User: A tryptophan lies among leucines and phenylalanines in a mostly helical site on the target, a cell wall hydrolase SleB domain-containing protein. How does this nanobody meet it?

Target: MSFLVCWLALTLNIYTEAGGEGTKGMELIADTVVTRVHNKKYPNDICKVVLQPNQFNWTKRLKSKDFNGLLRYQEKVFAERKFGDKERHAYFQAAQIAYKVMKPGYTPKYRYIHFYSGSDKPYWAKGKRAYKYGNHYFLRE

Starting nanobody: QLQLVESGGGLVQAGGSMRLSCAASRNIYLPYMGWHRQAPGKQRELVAKILSGSINYADSVKGRFTISRDNTKNTVYLQMNSLKVEDTAVYYCAARPLVMYDLYWGQGTQVTVSS

This is the structural model for those sequences.
Amino acid sequence: MSFLVCWLALTLNIYTEAGGEGTKGMELIADTVVTRVHNKKYPNDICKVVLQPNQFNWTKRLKSKDFNGLLRYQEKVFAERKFGDKERHAYFQAAQIAYKVMKPGYTPKYRYIHFYSGSDKPYWAKGKRAYKYGNHYFLRE
Amino acid sequence: QLQLVESGGGLVQAGGSMRLSCAASRNIYLPYMGWHRQAPGKQRELVAKILSGSINYADSVKGRFTISRDNTKNTVYLQMNSLKVEDTAVYYCAARPLVMYDLYWGQGTQVTVSS
């Protein structure tokens, strides 16, 4: 019950943030969530980290932040995105990665805590080192 | 692999009733279960679906058809009342597990409504 909610939420997060970035790009996003779960400044729950206000833009489109809201959002994503072979494969991979990182005892391979996309550096990233992968910039601090 | 098995189709006169059943072969969580139909020469269309606790019907069947499910058996039903000749089609069961895009389909069952 709690697991199913978190699995769906994390799958949607990985897919919407990095579905076009390949397996490593999606793993980087998933590991950022897990790294936050283990950090004292963040909730110690995957669902709460994913659904934190103003952290992931796609969550602003949820009509409710519960299981039914997430299910309805998944249906909207499927209907609006014209899922071809690449999108279906990426979504399947996102679900597998989400399941893997939710296993008890999982240790993140990548230990970044923040990321941004695009060319415009946010104010909180100015003067800090970033690891670029695909369209994302990852930060340890 | 998930298999869906429909039953209950056949021949019925207009104004009559028919009940379709569809059982999933595996006991996995299926937030989506539904019925689609395809008439000769037409594209497959949604008839009715259950997504978790939400039910939706095509406009053409509202008030005449009722979808229900037994979650303990992963079985979905379609009660079809006041049948019309235009309801004649192959009826397909559809289901989707959590966090998957692709629908799984049954083999279909013929429903023929004669005047």
């Amino acid at each position: 019950m709690s697991f199913l909610v978190c699995w769906l939420a994390l799958t949607l997060n990985i897919y919407t943030e990095a579905g076009g970035e390949g397996t490593k790009g999606m793993e980087l996003i998933a590991d950022t969530v897990v790294t936050r779960v283990h950090n004292k400044k963040y909730p110690n729950d995957i669902c709460k980290v994913v659904l934190q206000p103003n952290q992931f833009n796609w969550t602003k489109r949820l009509k409710s932040k519960d299981f039914n809201g997430l299910l309805r959002y998944q249906e909207k994503v499927f209907a609006e995105r014209k899922f071809g072979d690449k999108e279906r494969h990426a979504y399947f991979q996102a679900a597998q990665i989400a399941y893997k990182v939710m296993k008890p005892g999982y240790t993140p391979k990548y230990r970044y805590i923040h990321f941004y996309s695009g060319s415009d550096k946010p104010y909180w990233a100015k003067g800090k080192r970033a690891y670029k992968y695909g369209n994302h910039y990852f930060l340890r601090e | 692999q998930l298999q869906l098995v429909e039953s209950g189709g056949g021949l019925v006169q207009a104004g009559g009733s028919m009940r379709l059943s569809c059982a999933a072969s595996r006991n996995i969580y299926l937030p989506y279960m539904g019925w689609h139909r395809q008439a000769p020469g037409k594209q497959r269309e949604l008839v009715a679906k259950i997504l978790s606790g939400s039910i939706n019907y095509a406009d053409s069947v509202k008030g005449r058809f009722t979808i229900s499910r037994d979650n303990t058996k992963n079985t979905v039903y379609l009660q079809m009342n006041s049948l019309k000749v235009e309801d004649t089609a192959v009826y397909y069961c559809a289901a989707r597990p959590l966090v998957m895009y692709d629908l799984y389909w049954g083999q279909g069952t013929q429903v023929t409504v004669s005047s």

Reply: Every structure and outcome here is computed, and none is measured. Numbering runs sequentially along each chain, without an antibody scheme. The binder's CDR3 loop covers target Trp7 and its hydrophobic neighbours, with salt bridges to target Glu75 and Arg88. CDR1 rests against target Leu4, Phe67 and Leu71, while CDR2 reaches target Asn68.

User: What does Asp102Pro do in CDR3?

Reply: It replaces the aspartate paired with target Arg88. The candidate is predicted to bind far worse than the baseline, the best design so far. No reliable pose emerges, plausibly because proline removes the charge and constrains the backbone.

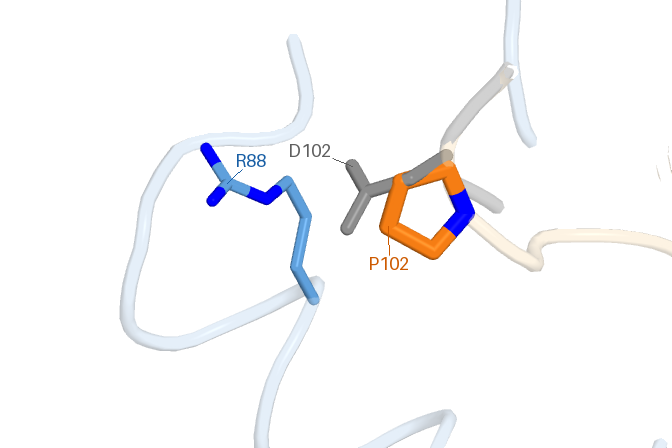
Asp102Pro overlaid on the earlier pose, with the old side chain gray, the new one orange and target Arg88 blue. The close-ups each come from a single predicted structure, whose polar contacts are dashed; the text counts only contacts that most of the models share.

User: And Tyr32Glu in CDR1?

Reply: The tyrosine only grazes target Glu75. Predicted binding is far worse, with no dependable placement. Two neighbouring glutamates may repel, or the ring may support the binder's own loops.

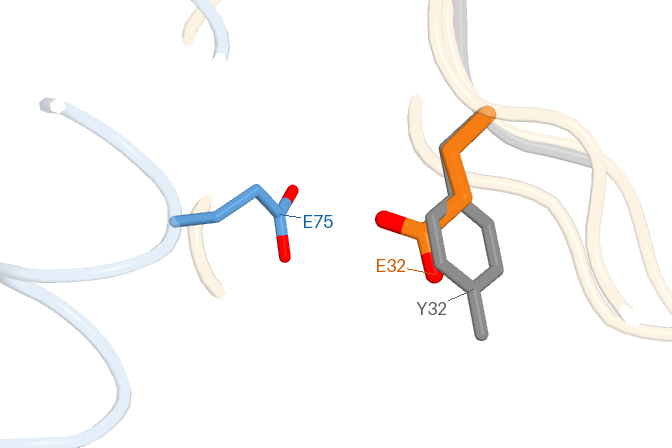
Tyr32Glu overlaid on the earlier pose beside target Glu75.

User: What about Val99Ser in CDR3?

Reply: The valine nestles among target Trp7, Leu8, Thr11 and Ala95. With serine, the nanobody is predicted to bind much worse, and its position becomes uncertain. A small polar group probably suits this greasy hollow poorly.

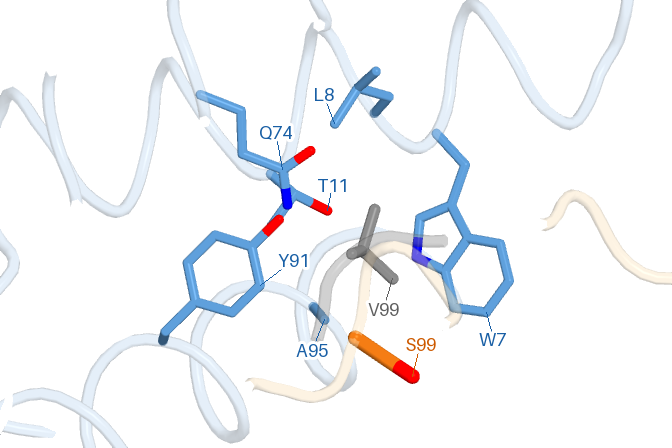
Val99Ser with target Trp7, Leu8, Thr11 and Ala95.

User: How does Gly53Asp in CDR2 fare?

Reply: The glycine has no consistent target contact. This candidate is predicted to bind better and becomes the baseline. Aspartate adds a hydrogen bond to target Asn68, whose amide is a natural partner for a carboxylate, and that likely explains the gain.

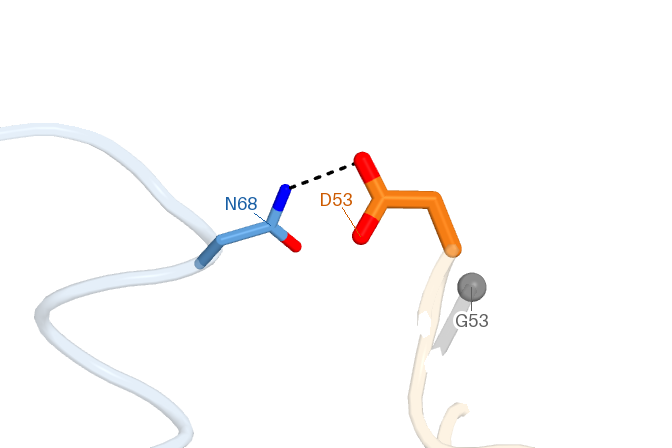
Gly53Asp beside target Asn68.

User: What if Asp53Gln follows?

Reply: That exchanges the residue bonded to target Asn68. Predicted binding is about the same, so aspartate stays. Glutamine makes the bond too, suggesting that hydrogen bonding matters more here than charge.

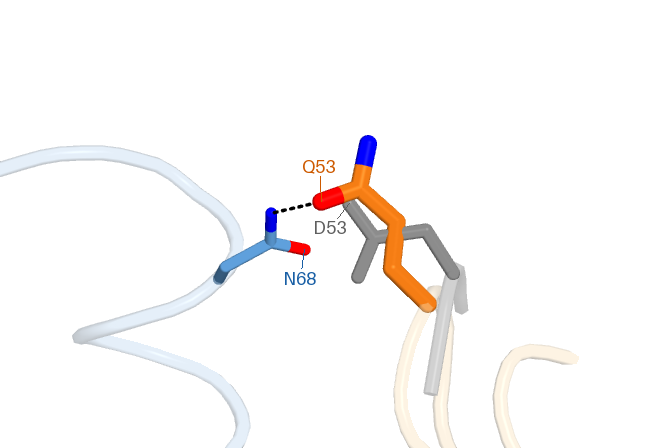
Asp53Gln beside target Asn68.

User: What about Ser52Leu with Tyr101Lys?

Reply: The CDR2 serine hydrogen-bonds to target Asn68, and the CDR3 tyrosine lies against target Phe78, Phe83 and Arg88. The pair is predicted to bind far worse, without a settled pose. Leucine's side chain cannot hydrogen-bond, and lysine brings positive charge near an arginine, so either edit could be responsible.

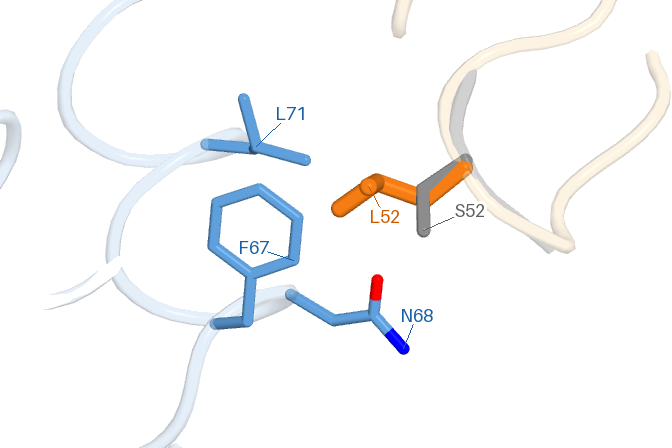
Ser52Leu overlaid on the earlier pose near target Phe67, Asn68 and Leu71.

User: And Leu98Tyr in CDR3?

Reply: The leucine touches target Leu4, Leu8 and Phe67. Much worse binding is predicted, and no convincing arrangement appears. The longer, rigid, hydroxyl-tipped side chain may not fit this hydrophobic patch.

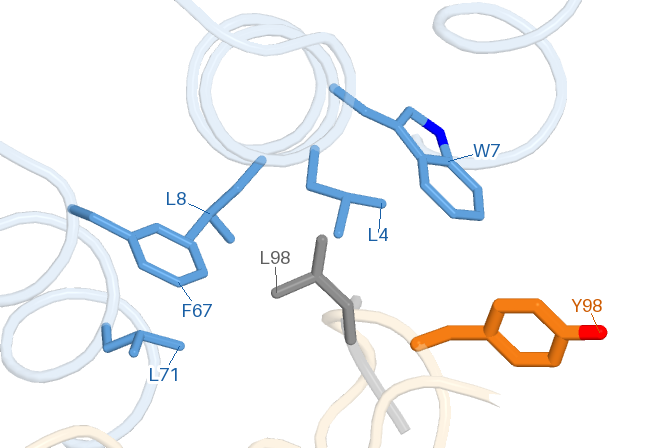
Leu98Tyr overlaid on the earlier pose among target Leu4, Trp7, Leu8 and Phe67.

User: What happens with Leu51Lys in CDR2?

Reply: In the baseline, this leucine just brushes target Glu75. The candidate is predicted to bind far worse and cannot be placed reliably. The contacts don't explain this, since lysine might have paired with the glutamate.

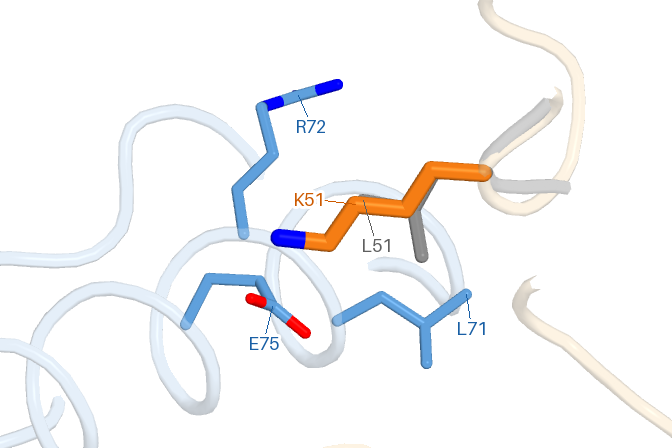
Leu51Lys overlaid on the earlier pose near target Leu71, Arg72 and Glu75.

User: How about Tyr29Phe with Leu98Trp?

Reply: The CDR1 tyrosine meets target Leu4 and Phe67, which the leucine also touches, along with Leu8. Predicted binding is far worse, with the pose unresolved. Given the result for Leu98Tyr, crowding at binder position 98 is plausible, though neither edit is tested alone.

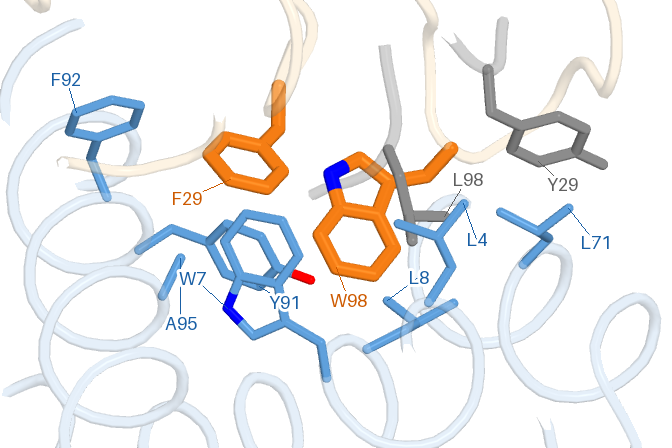
Leu98Trp and Tyr29Phe with target Leu4, Trp7, Leu8 and Phe92.

User: And Ser52His with Asp102Tyr?

Reply: The serine bonds to target Asn68, and the aspartate pairs with target Arg88. This candidate is predicted to bind worse. It adopts a different pose, with histidine against target Arg88 and Phe92 and tyrosine lacking a lasting contact. Losing the salt bridge may contribute, as with Asp102Pro.

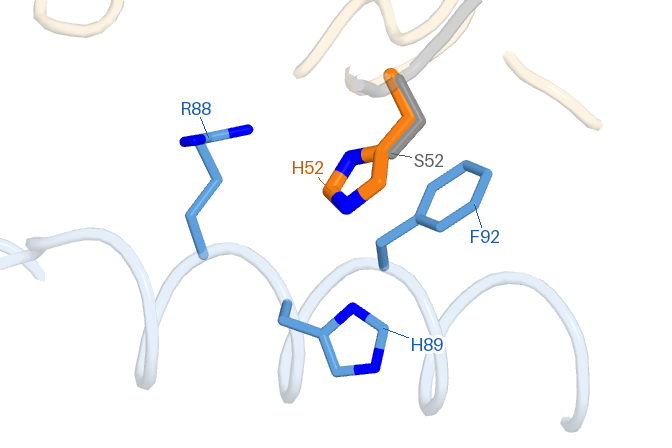
Ser52His near target Arg88, His89 and Phe92, with the old binder overlaid on the new pose.

User: What does Tyr101Pro do?

Reply: It removes the aromatic ring lying against target Phe78, Phe83 and Arg88. Better binding is predicted, and the edit joins the baseline. Proline keeps those partners, while binder Met100 now reaches target Phe92. The compact ring may shape CDR3 for a closer fit.

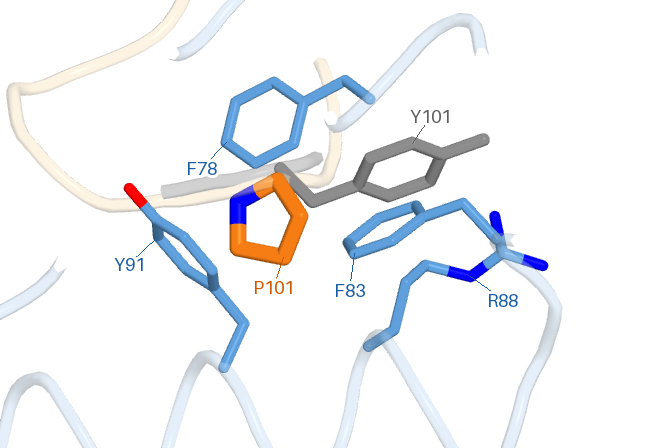
Tyr101Pro with target Phe78, Phe83, Arg88 and Tyr91.

User: What about Ser52Gly with Ser54Asp in CDR2?

Reply: These serines hydrogen-bond to target Asn68 and Arg72, respectively. The candidate is predicted to bind better, so both edits carry forward. The new aspartate forms a salt bridge with Arg72 and a hydrogen bond with Asn68, while glycine only skims the target. Binder Leu51 and Asp53 now bond to Asn68 through their backbones, and Asp53 gives up its side-chain bond. Charge pairing and a more flexible turn may both help.

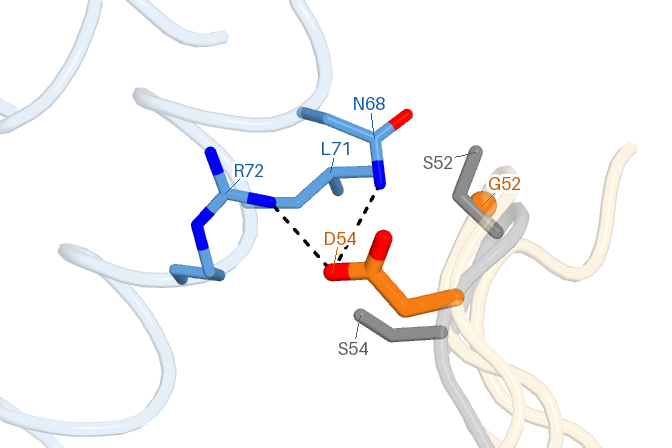
Ser52Gly and Ser54Asp with target Asn68, Leu71 and Arg72.

User: And Asp53Ser?

Reply: The aspartate rests against target Asn68 and bonds to it through the backbone. Predicted binding hardly changes, and the baseline stands. Serine keeps that bond and adds one from its hydroxyl, so a neutral polar residue again seems sufficient.

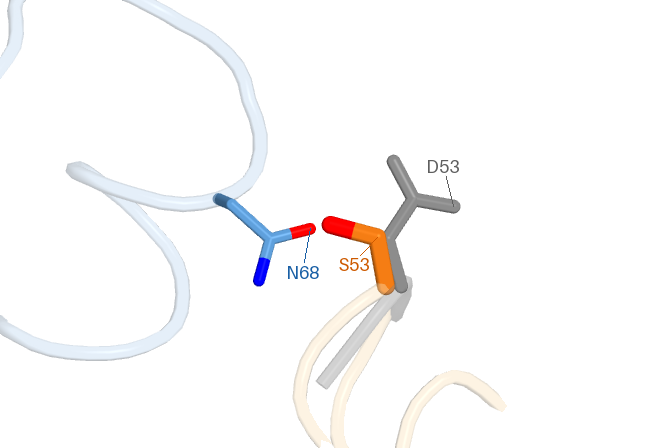
Asp53Ser beside target Asn68.

User: How does Gly52Arg fare?

Reply: The glycine lightly touches target Asn68 and Leu71. The candidate is predicted to bind about equally well, so glycine stays. Arginine lies along target Phe67 and Leu71 and bonds to Asn68. Binder Asp53 regains its side-chain bond to Asn68, but the bonds from binder Asp54 and the Leu51 and Asp53 backbones disappear. Gains and losses apparently cancel.

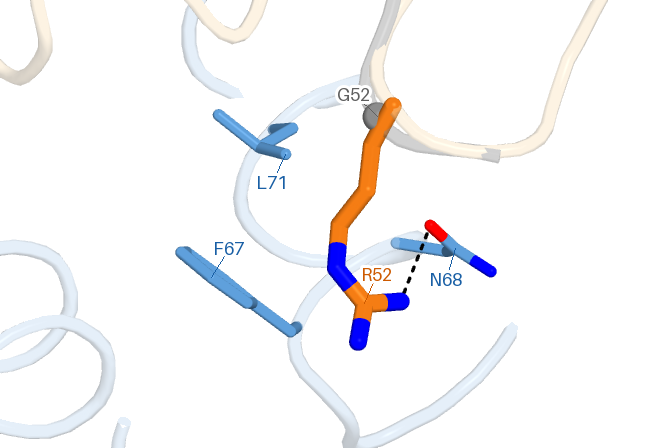
Gly52Arg with target Phe67, Asn68 and Leu71.

User: What about Arg96Met with Pro101Phe in CDR3?

Reply: The arginine pairs with target Glu75 and leans on Phe78. The proline contacts target Phe78, Phe83 and Arg88, with a backbone bond to the last. Far worse binding is predicted, with no trustworthy pose. The lost salt bridge is a reasonable suspect, since binder position 101 accommodates tyrosine, but the effects cannot be separated.

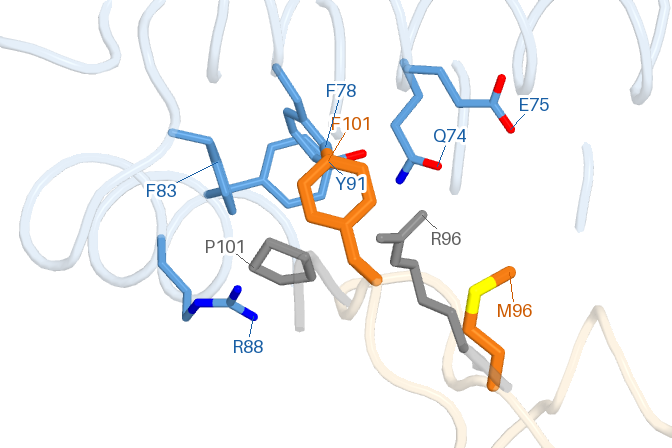
Pro101Phe and Arg96Met with target Glu75, Phe78, Phe83 and Arg88.

User: And Tyr29Asn with Asp53Gly?

Reply: The tyrosine covers target Leu4 and Phe67, while the aspartate touches target Asn68 and bonds to it through the backbone. This pair is predicted to bind worse. Asparagine reaches only Leu4, and although glycine keeps its backbone bond, binder Leu51 and Asp54 lose their bonds to Asn68. Reduced hydrophobic cover and a looser CDR2 could each contribute.

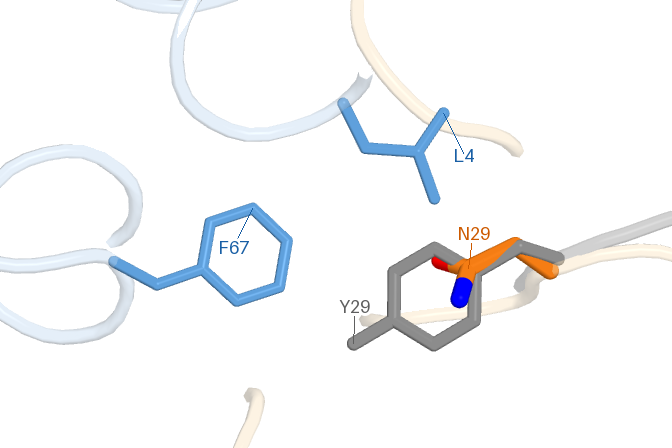
Tyr29Asn with target Leu4 and Phe67.

User: Which design comes out best overall?

Reply: The one carrying Ser52Gly, Gly53Asp, Ser54Asp and Tyr101Pro. It is predicted to bind far better than the start, with moderate confidence in the modelled interface.

Final nanobody: QLQLVESGGGLVQAGGSMRLSCAASRNIYLPYMGWHRQAPGKQRELVAKILGDDINYADSVKGRFTISRDNTKNTVYLQMNSLKVEDTAVYYCAARPLVMPDLYWGQGTQVTVSS

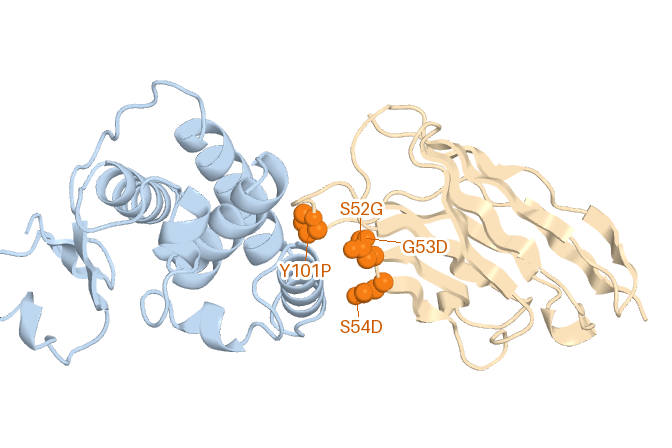
The final complex, with the target pale blue, the binder pale orange and side chains that differ from the start as orange spheres.

User: What does this target want from a binder?

Reply: The predictions favor aliphatic side chains, binder Leu98 and Val99, on the patch around target Trp7, with binder Tyr29 covering Leu4 and Phe67 nearby. They prefer proline to tyrosine at binder position 101, against target Phe78 and Phe83. Complementary charges surround this core: binder Arg96 with target Glu75, binder Asp102 with target Arg88, and binder Asp54 with target Arg72.

Around target Asn68, they favor hydrogen bonds from CDR2. Aspartate, glutamine or serine serves at binder position 53, and glycine or arginine at 52. They argue against serine at 99, bulky aromatics at 98, and removing the CDR3 salt bridges. They also disfavor Tyr32Glu and Leu51Lys, so a residue that makes little contact is not necessarily free to change.